# Fitting an antibody to a Helicobacter suis Mop domain protein

A lysine on one strand of the target faces a tyrosine and acidic side chains from the antibody. Nearby lie more basic residues, a valine-bearing loop and several glutamates. The target is a Mop domain-containing protein from Helicobacter suis, possibly just one domain of it, and the binder is an antibody Fv.

Target: MFSARNQLEAKIVEIKEGVVNSLIVGELQSKEIIKAIITADSQKALELAVGKRVLYLFKASSIIIAKGEDQVKCPNAKDIWAS

Starting binder: VH: QVQLQQSGAELVKPGASVKLSCKASGYTFTLYDMYWVKQRPGQGLEWIGEINSNRGTTNFNEKFKSKATLTVDKSSSTAYMQLSSLTSEDSAVYYCTRIAPRAYWGQGTLVTVSA VL: DIQMTQSPASLSVSVGETVTITCRASENIWNDVAWYQQKQGKSPQLLVYANDRLADGVPSRFSGSGSGTQYSLKINSLQSEDFGSYYCQHDDDYSLTFGGGTKLEIK

Every structure and binding effect here is computed, not measured. HC and LC mark the binder's heavy and light chains, each numbered sequentially. Each candidate makes one swap in the parent sequence, the best design so far.

## 1. LC W30->V

What would you expect from LC W30->V?

Prediction: much weaker binding. In CDR-L1, the tryptophan rests against target Q29, and with valine the complex cannot be modelled confidently. A small, branched side chain probably cannot replace the ring's broad surface.

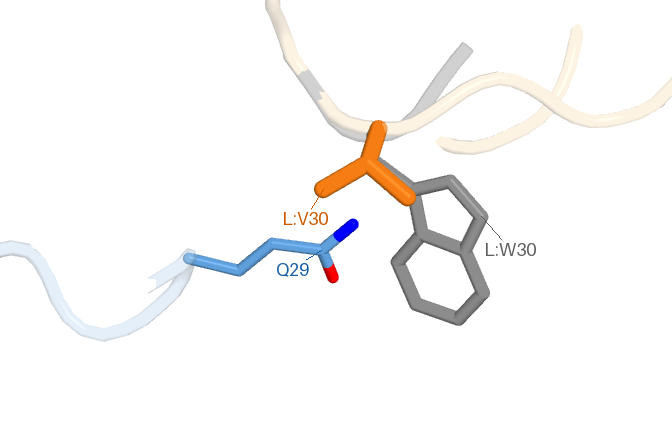
LC W30->V near target Q29, overlaid on the earlier pose, with the old side chain gray, the new one orange and target residues blue. Here and below, any dashes link polar atoms that lie close in one sampled model; the discussion ignores those that don't recur across predictions.

## 2. HC A100->G

Would HC A100->G help or hurt?

Prediction: it hurts. This CDR-H3 alanine only grazes target V50 and G51, yet glycine leaves the pose uncertain. Losing the methyl group may loosen the loop as well as remove a small nonpolar contact.

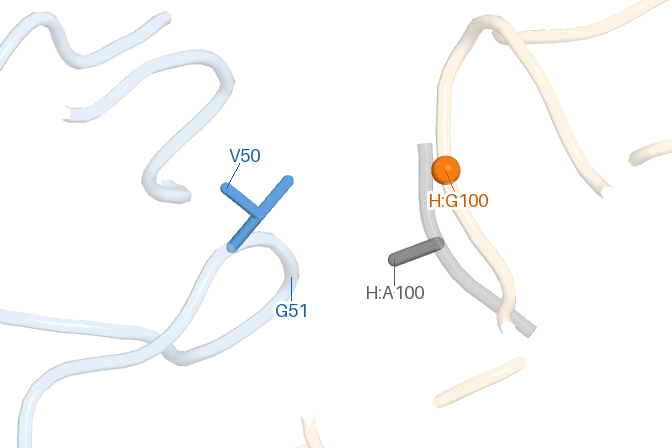
HC A100->G beside target V50 and G51.

## 3. HC L31->M

Is HC L31->M a favourable change?

Prediction: no, unfavourable. The CDR-H1 leucine lies against target I15 and E17, and its backbone hydrogen-bonds to that of target V50. Methionine yields no reliable pose. It is similarly hydrophobic, so its greater flexibility may be the problem.

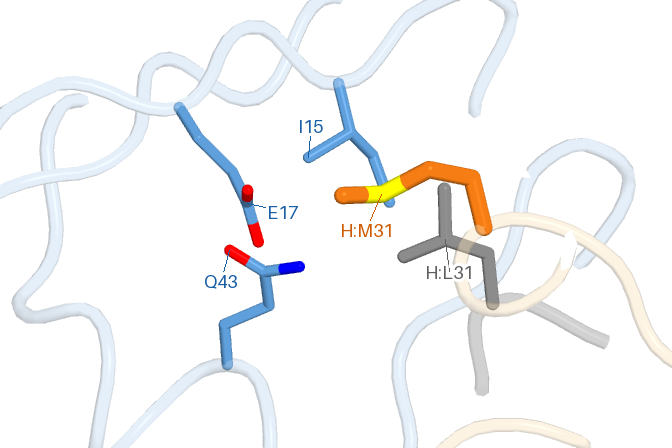
HC L31->M with target I15, E17 and Q43.

## 4. HC Y35->L

Stronger or weaker: which describes binding with HC Y35->L?

Prediction: far weaker. This CDR-H1 tyrosine hydrogen-bonds to target K52, the lysine we began with. Leucine has neither the hydroxyl nor the reach, which plausibly explains why no convincing complex emerges.

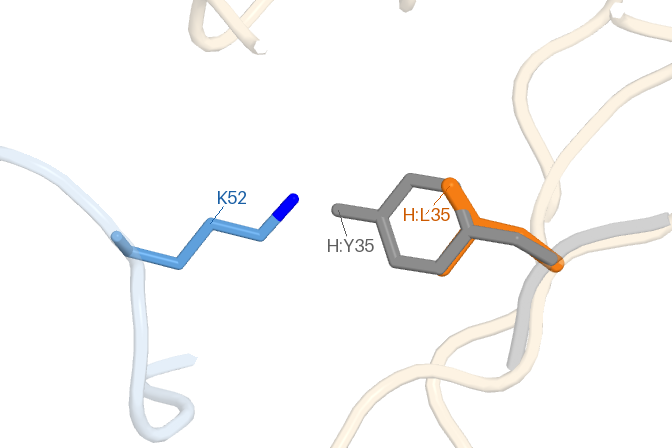
HC Y35->L and target K52.

## 5. HC P101->M

How would a binder carrying HC P101->M fare against the parent sequence?

Prediction: likely better. The CDR-H3 proline touches target V50, whereas methionine lies against target K11 and W81. Its length probably opens up nonpolar surface beyond proline's reach.

Elsewhere, HC N52 settles against target E47, and HC R55 moves its hydrogen bond from the backbone of target K44 to that of A45. This candidate becomes the parent sequence.

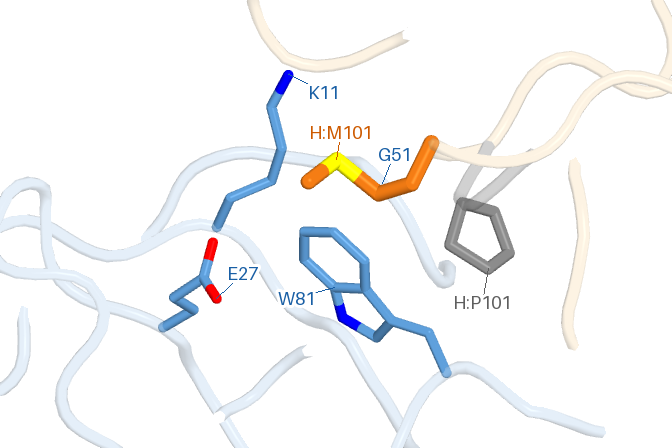
HC P101->M with target K11, E27, G51 and W81, the old binder overlaid on the new pose.

## 6. HC N52->D

Would you keep HC N52->D or drop it?

Prediction: drop it, as binding suffers badly. The CDR-H2 asparagine nestles against target E47 and hydrogen-bonds to its backbone. With aspartate, no dependable pose remains. The swap removes a hydrogen-bond donor and puts negative charge beside a glutamate, and either could be costly.

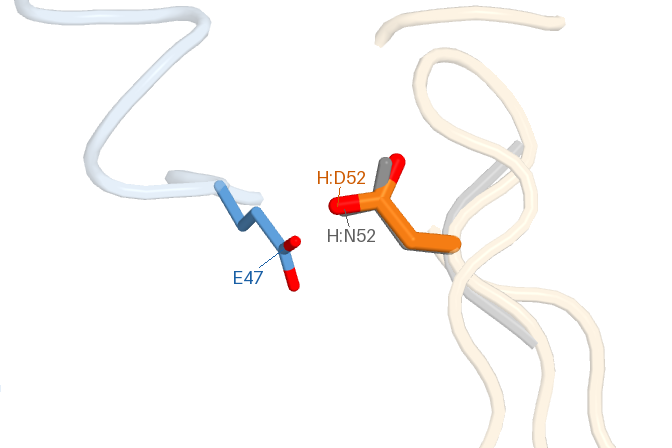
HC N52->D near target E47, overlaid on the earlier pose.

## 7. LC D93->E

What should we expect from LC D93->E?

Prediction: roughly unchanged binding. The CDR-L3 aspartate sits against target K52 and R53, with a salt bridge to R53 and a hydrogen bond to its backbone. The longer glutamate makes no lasting contact, and LC D91 loses its backbone hydrogen bond to target R53. The contacts don't explain why this costs so little. The parent sequence stays.

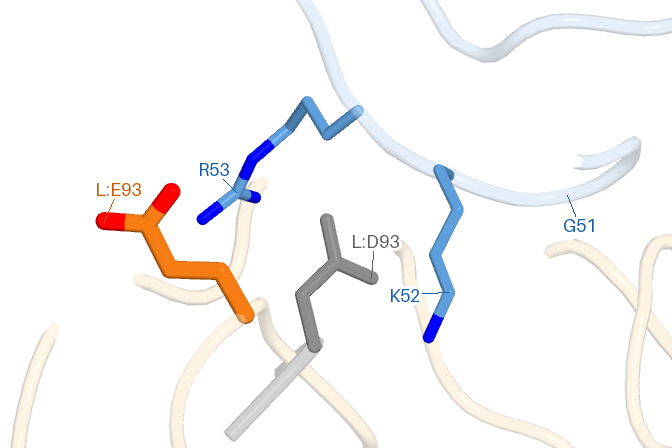
LC D93->E with target G51, K52 and R53.

## 8. HC D33->S

Does HC D33->S help or hurt?

Prediction: neither, really. This CDR-H1 aspartate presses against target K52 and forms a salt bridge, while serine merely brushes target A49 and K52. The charge seems dispensable, perhaps because HC Y35 and E50 also serve the lysine. Aspartate stays for now.

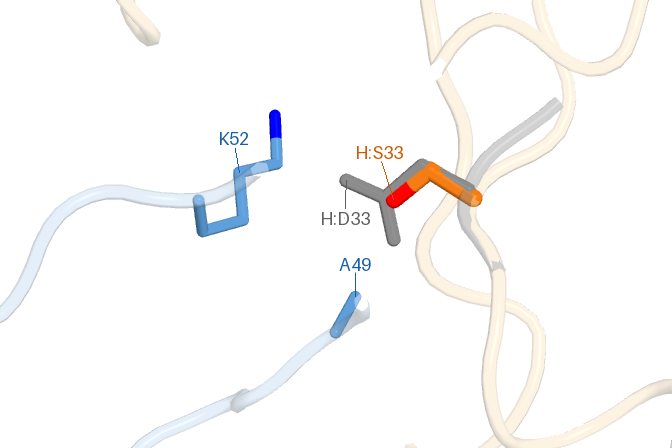
HC D33->S beside target A49 and K52.

## 9. HC Y32->K

Could HC Y32->K be called favourable?

Prediction: no, strongly unfavourable. The CDR-H1 tyrosine covers target V50, and the lysine variant cannot be placed with confidence. A charged, flexible chain is probably a poor substitute for a ring against valine.

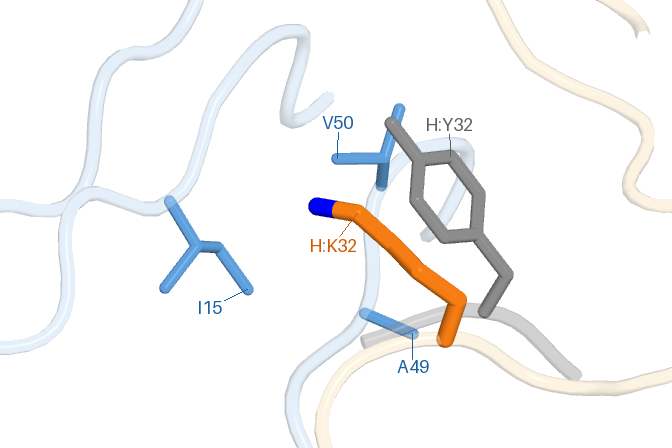
HC Y32->K with target I15, A49 and V50.

## 10. LC Y49->V

Is binding stronger or weaker with LC Y49->V?

Prediction: about equal. This framework tyrosine leans on target W81, while valine has no persistent contact. That aromatic pairing appears to contribute little, and the parent sequence is unchanged.

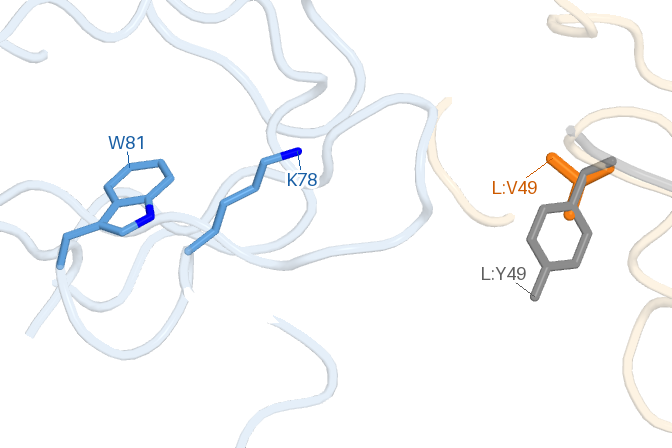
LC Y49->V near target K78 and W81.

## 11. HC L31->R

With HC L31->R, how would the binder compare with the parent sequence?

Prediction: likely worse. Arginine preserves leucine's packing on target I15 and E17 and the backbone bond to V50. It even adds a salt bridge to E17 and a hydrogen bond to the I15 backbone, so the contacts alone don't account for the decline. As with methionine, pinning down a long, flexible chain may carry a cost.

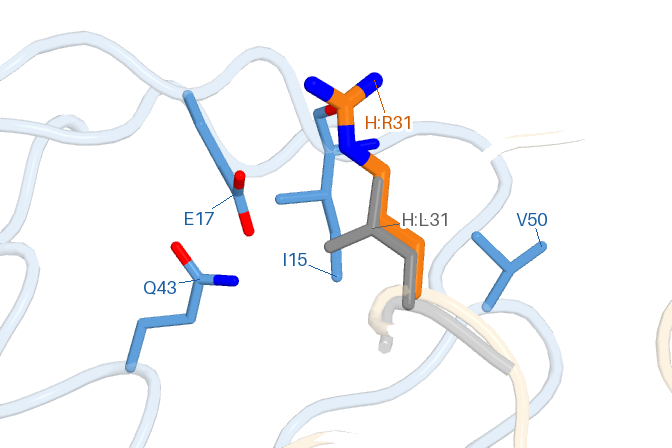
HC L31->R with target I15, E17, Q43 and V50.

## 12. HC E50->L

Keep or drop HC E50->L?

Prediction: either way, binding hardly shifts. The CDR-H2 glutamate forms a salt bridge with target K52, and leucine makes no stable contact. Again, one acid near this lysine looks expendable. The parent sequence retains glutamate.

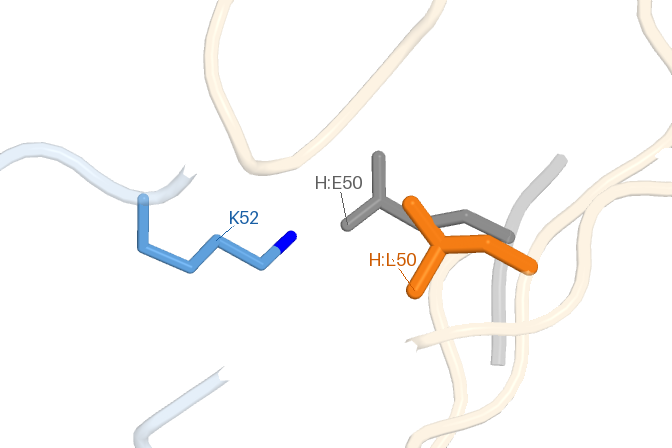
HC E50->L and target K52.

## 13. LC D93->N

What would you expect if LC D93->N were applied?

Prediction: stronger binding, probably. Asparagine gives up the salt bridge with target R53 but keeps the packing on K52 and R53 and the hydrogen bond to the R53 backbone. HC R55 loses its bond to the target A45 backbone.

Since glutamate brings no gain, a short, neutral amide may suit this backbone contact better than an acid does. The swap is carried forward.

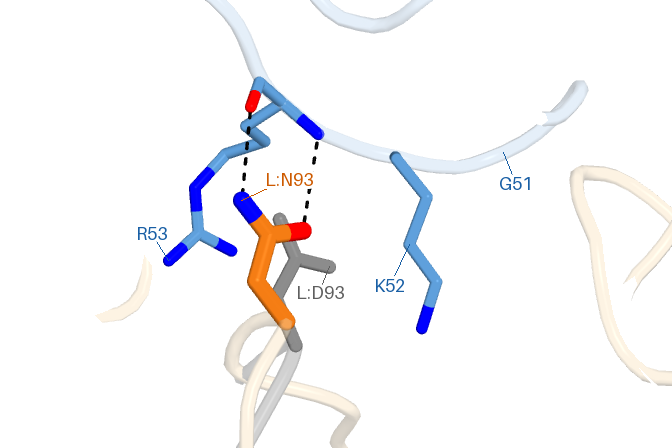
LC D93->N with target G51, K52 and R53.

## 14. HC L31->H

Would HC L31->H help or hurt the interaction?

Prediction: neither. Histidine keeps the packing on target I15 and the backbone bond to V50, and hydrogen-bonds to E17 where leucine packed against it. Its compact ring may be tolerated where longer chains are not.

HC R55 gains a salt bridge with target E47 and a bond to the A45 backbone, but HC K74 nears the like-charged target K44, and LC R53 stops packing on target K31. Leucine stays.

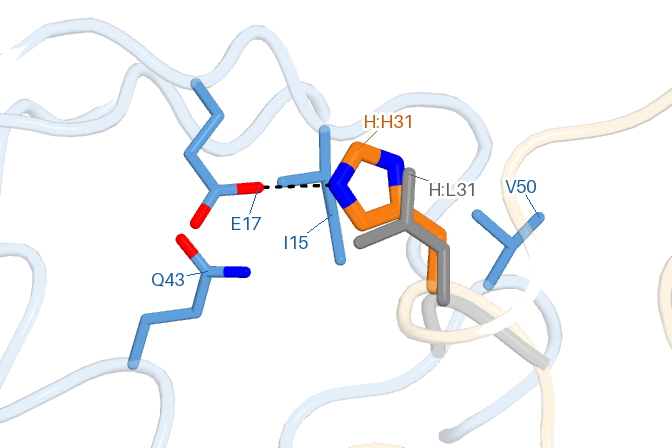
HC L31->H with target I15, E17, Q43 and V50.

## 15. HC D33->N

Is HC D33->N a favourable swap?

Prediction: yes, favourable. The salt bridge and packing with target K52 give way to light contact with A49 and K52. HC R55 regains its bond to the target A45 backbone, and LC W30 adds a backbone hydrogen bond to target Q29. Meanwhile, HC K74 approaches target K44, and LC R53 no longer packs on target K31.

Serine makes the same light contacts without a gain, so removing the charge is not the whole explanation. Asparagine may support small adjustments elsewhere, and it joins the parent sequence.

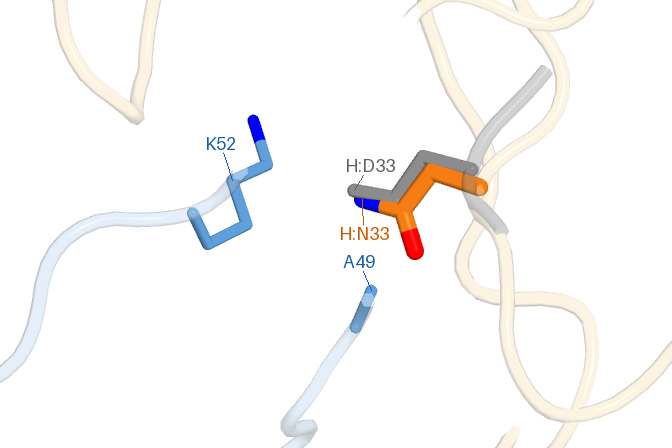
HC D33->N beside target A49 and K52.

## What this target wants

The best design combines HC P101->M, HC D33->N and LC D93->N. It is predicted to bind far better than the starting binder, with a confidently modelled interface.

Final binder: VH: QVQLQQSGAELVKPGASVKLSCKASGYTFTLYNMYWVKQRPGQGLEWIGEINSNRGTTNFNEKFKSKATLTVDKSSSTAYMQLSSLTSEDSAVYYCTRIAMRAYWGQGTLVTVSA VL: DIQMTQSPASLSVSVGETVTITCRASENIWNDVAWYQQKQGKSPQLLVYANDRLADGVPSRFSGSGSGTQYSLKINSLQSEDFGSYYCQHDDNYSLTFGGGTKLEIK

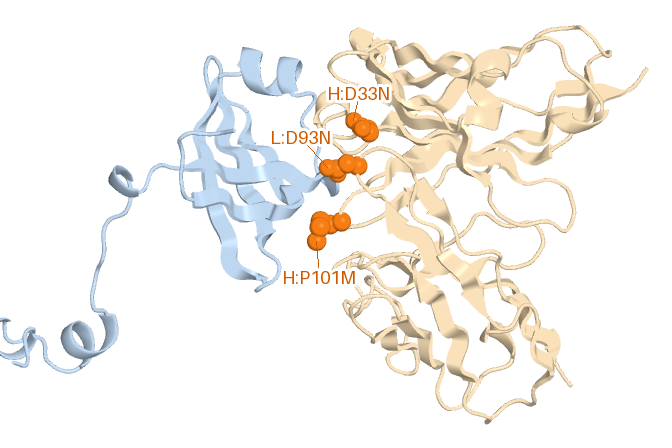
The final complex, with the target pale blue, the binder pale orange and side chains that differ from the start as orange spheres.

The predictions favor aromatic side chains at LC W30 against target Q29, HC Y32 against target V50, and HC Y35 hydrogen-bonding to target K52. They favor leucine or histidine at HC 31, alanine over glycine at HC 100, and methionine at HC 101, which in the final model lies against target K11 and V13.

Asparagine is preferred at HC 52 beside target E47, and at HC 33 and LC 93 around target K52 and R53. The final model also pairs LC D32 with target K11 and R53, LC D52 with target K31, and HC R55 with target E47, though no swap tests these positions.

The predictions argue against replacing those key rings, placing long, flexible chains at HC 31, or putting an acid at HC 52. Nor do they reward every salt bridge: beside the target's basic strand, a neutral amide can outperform an acid.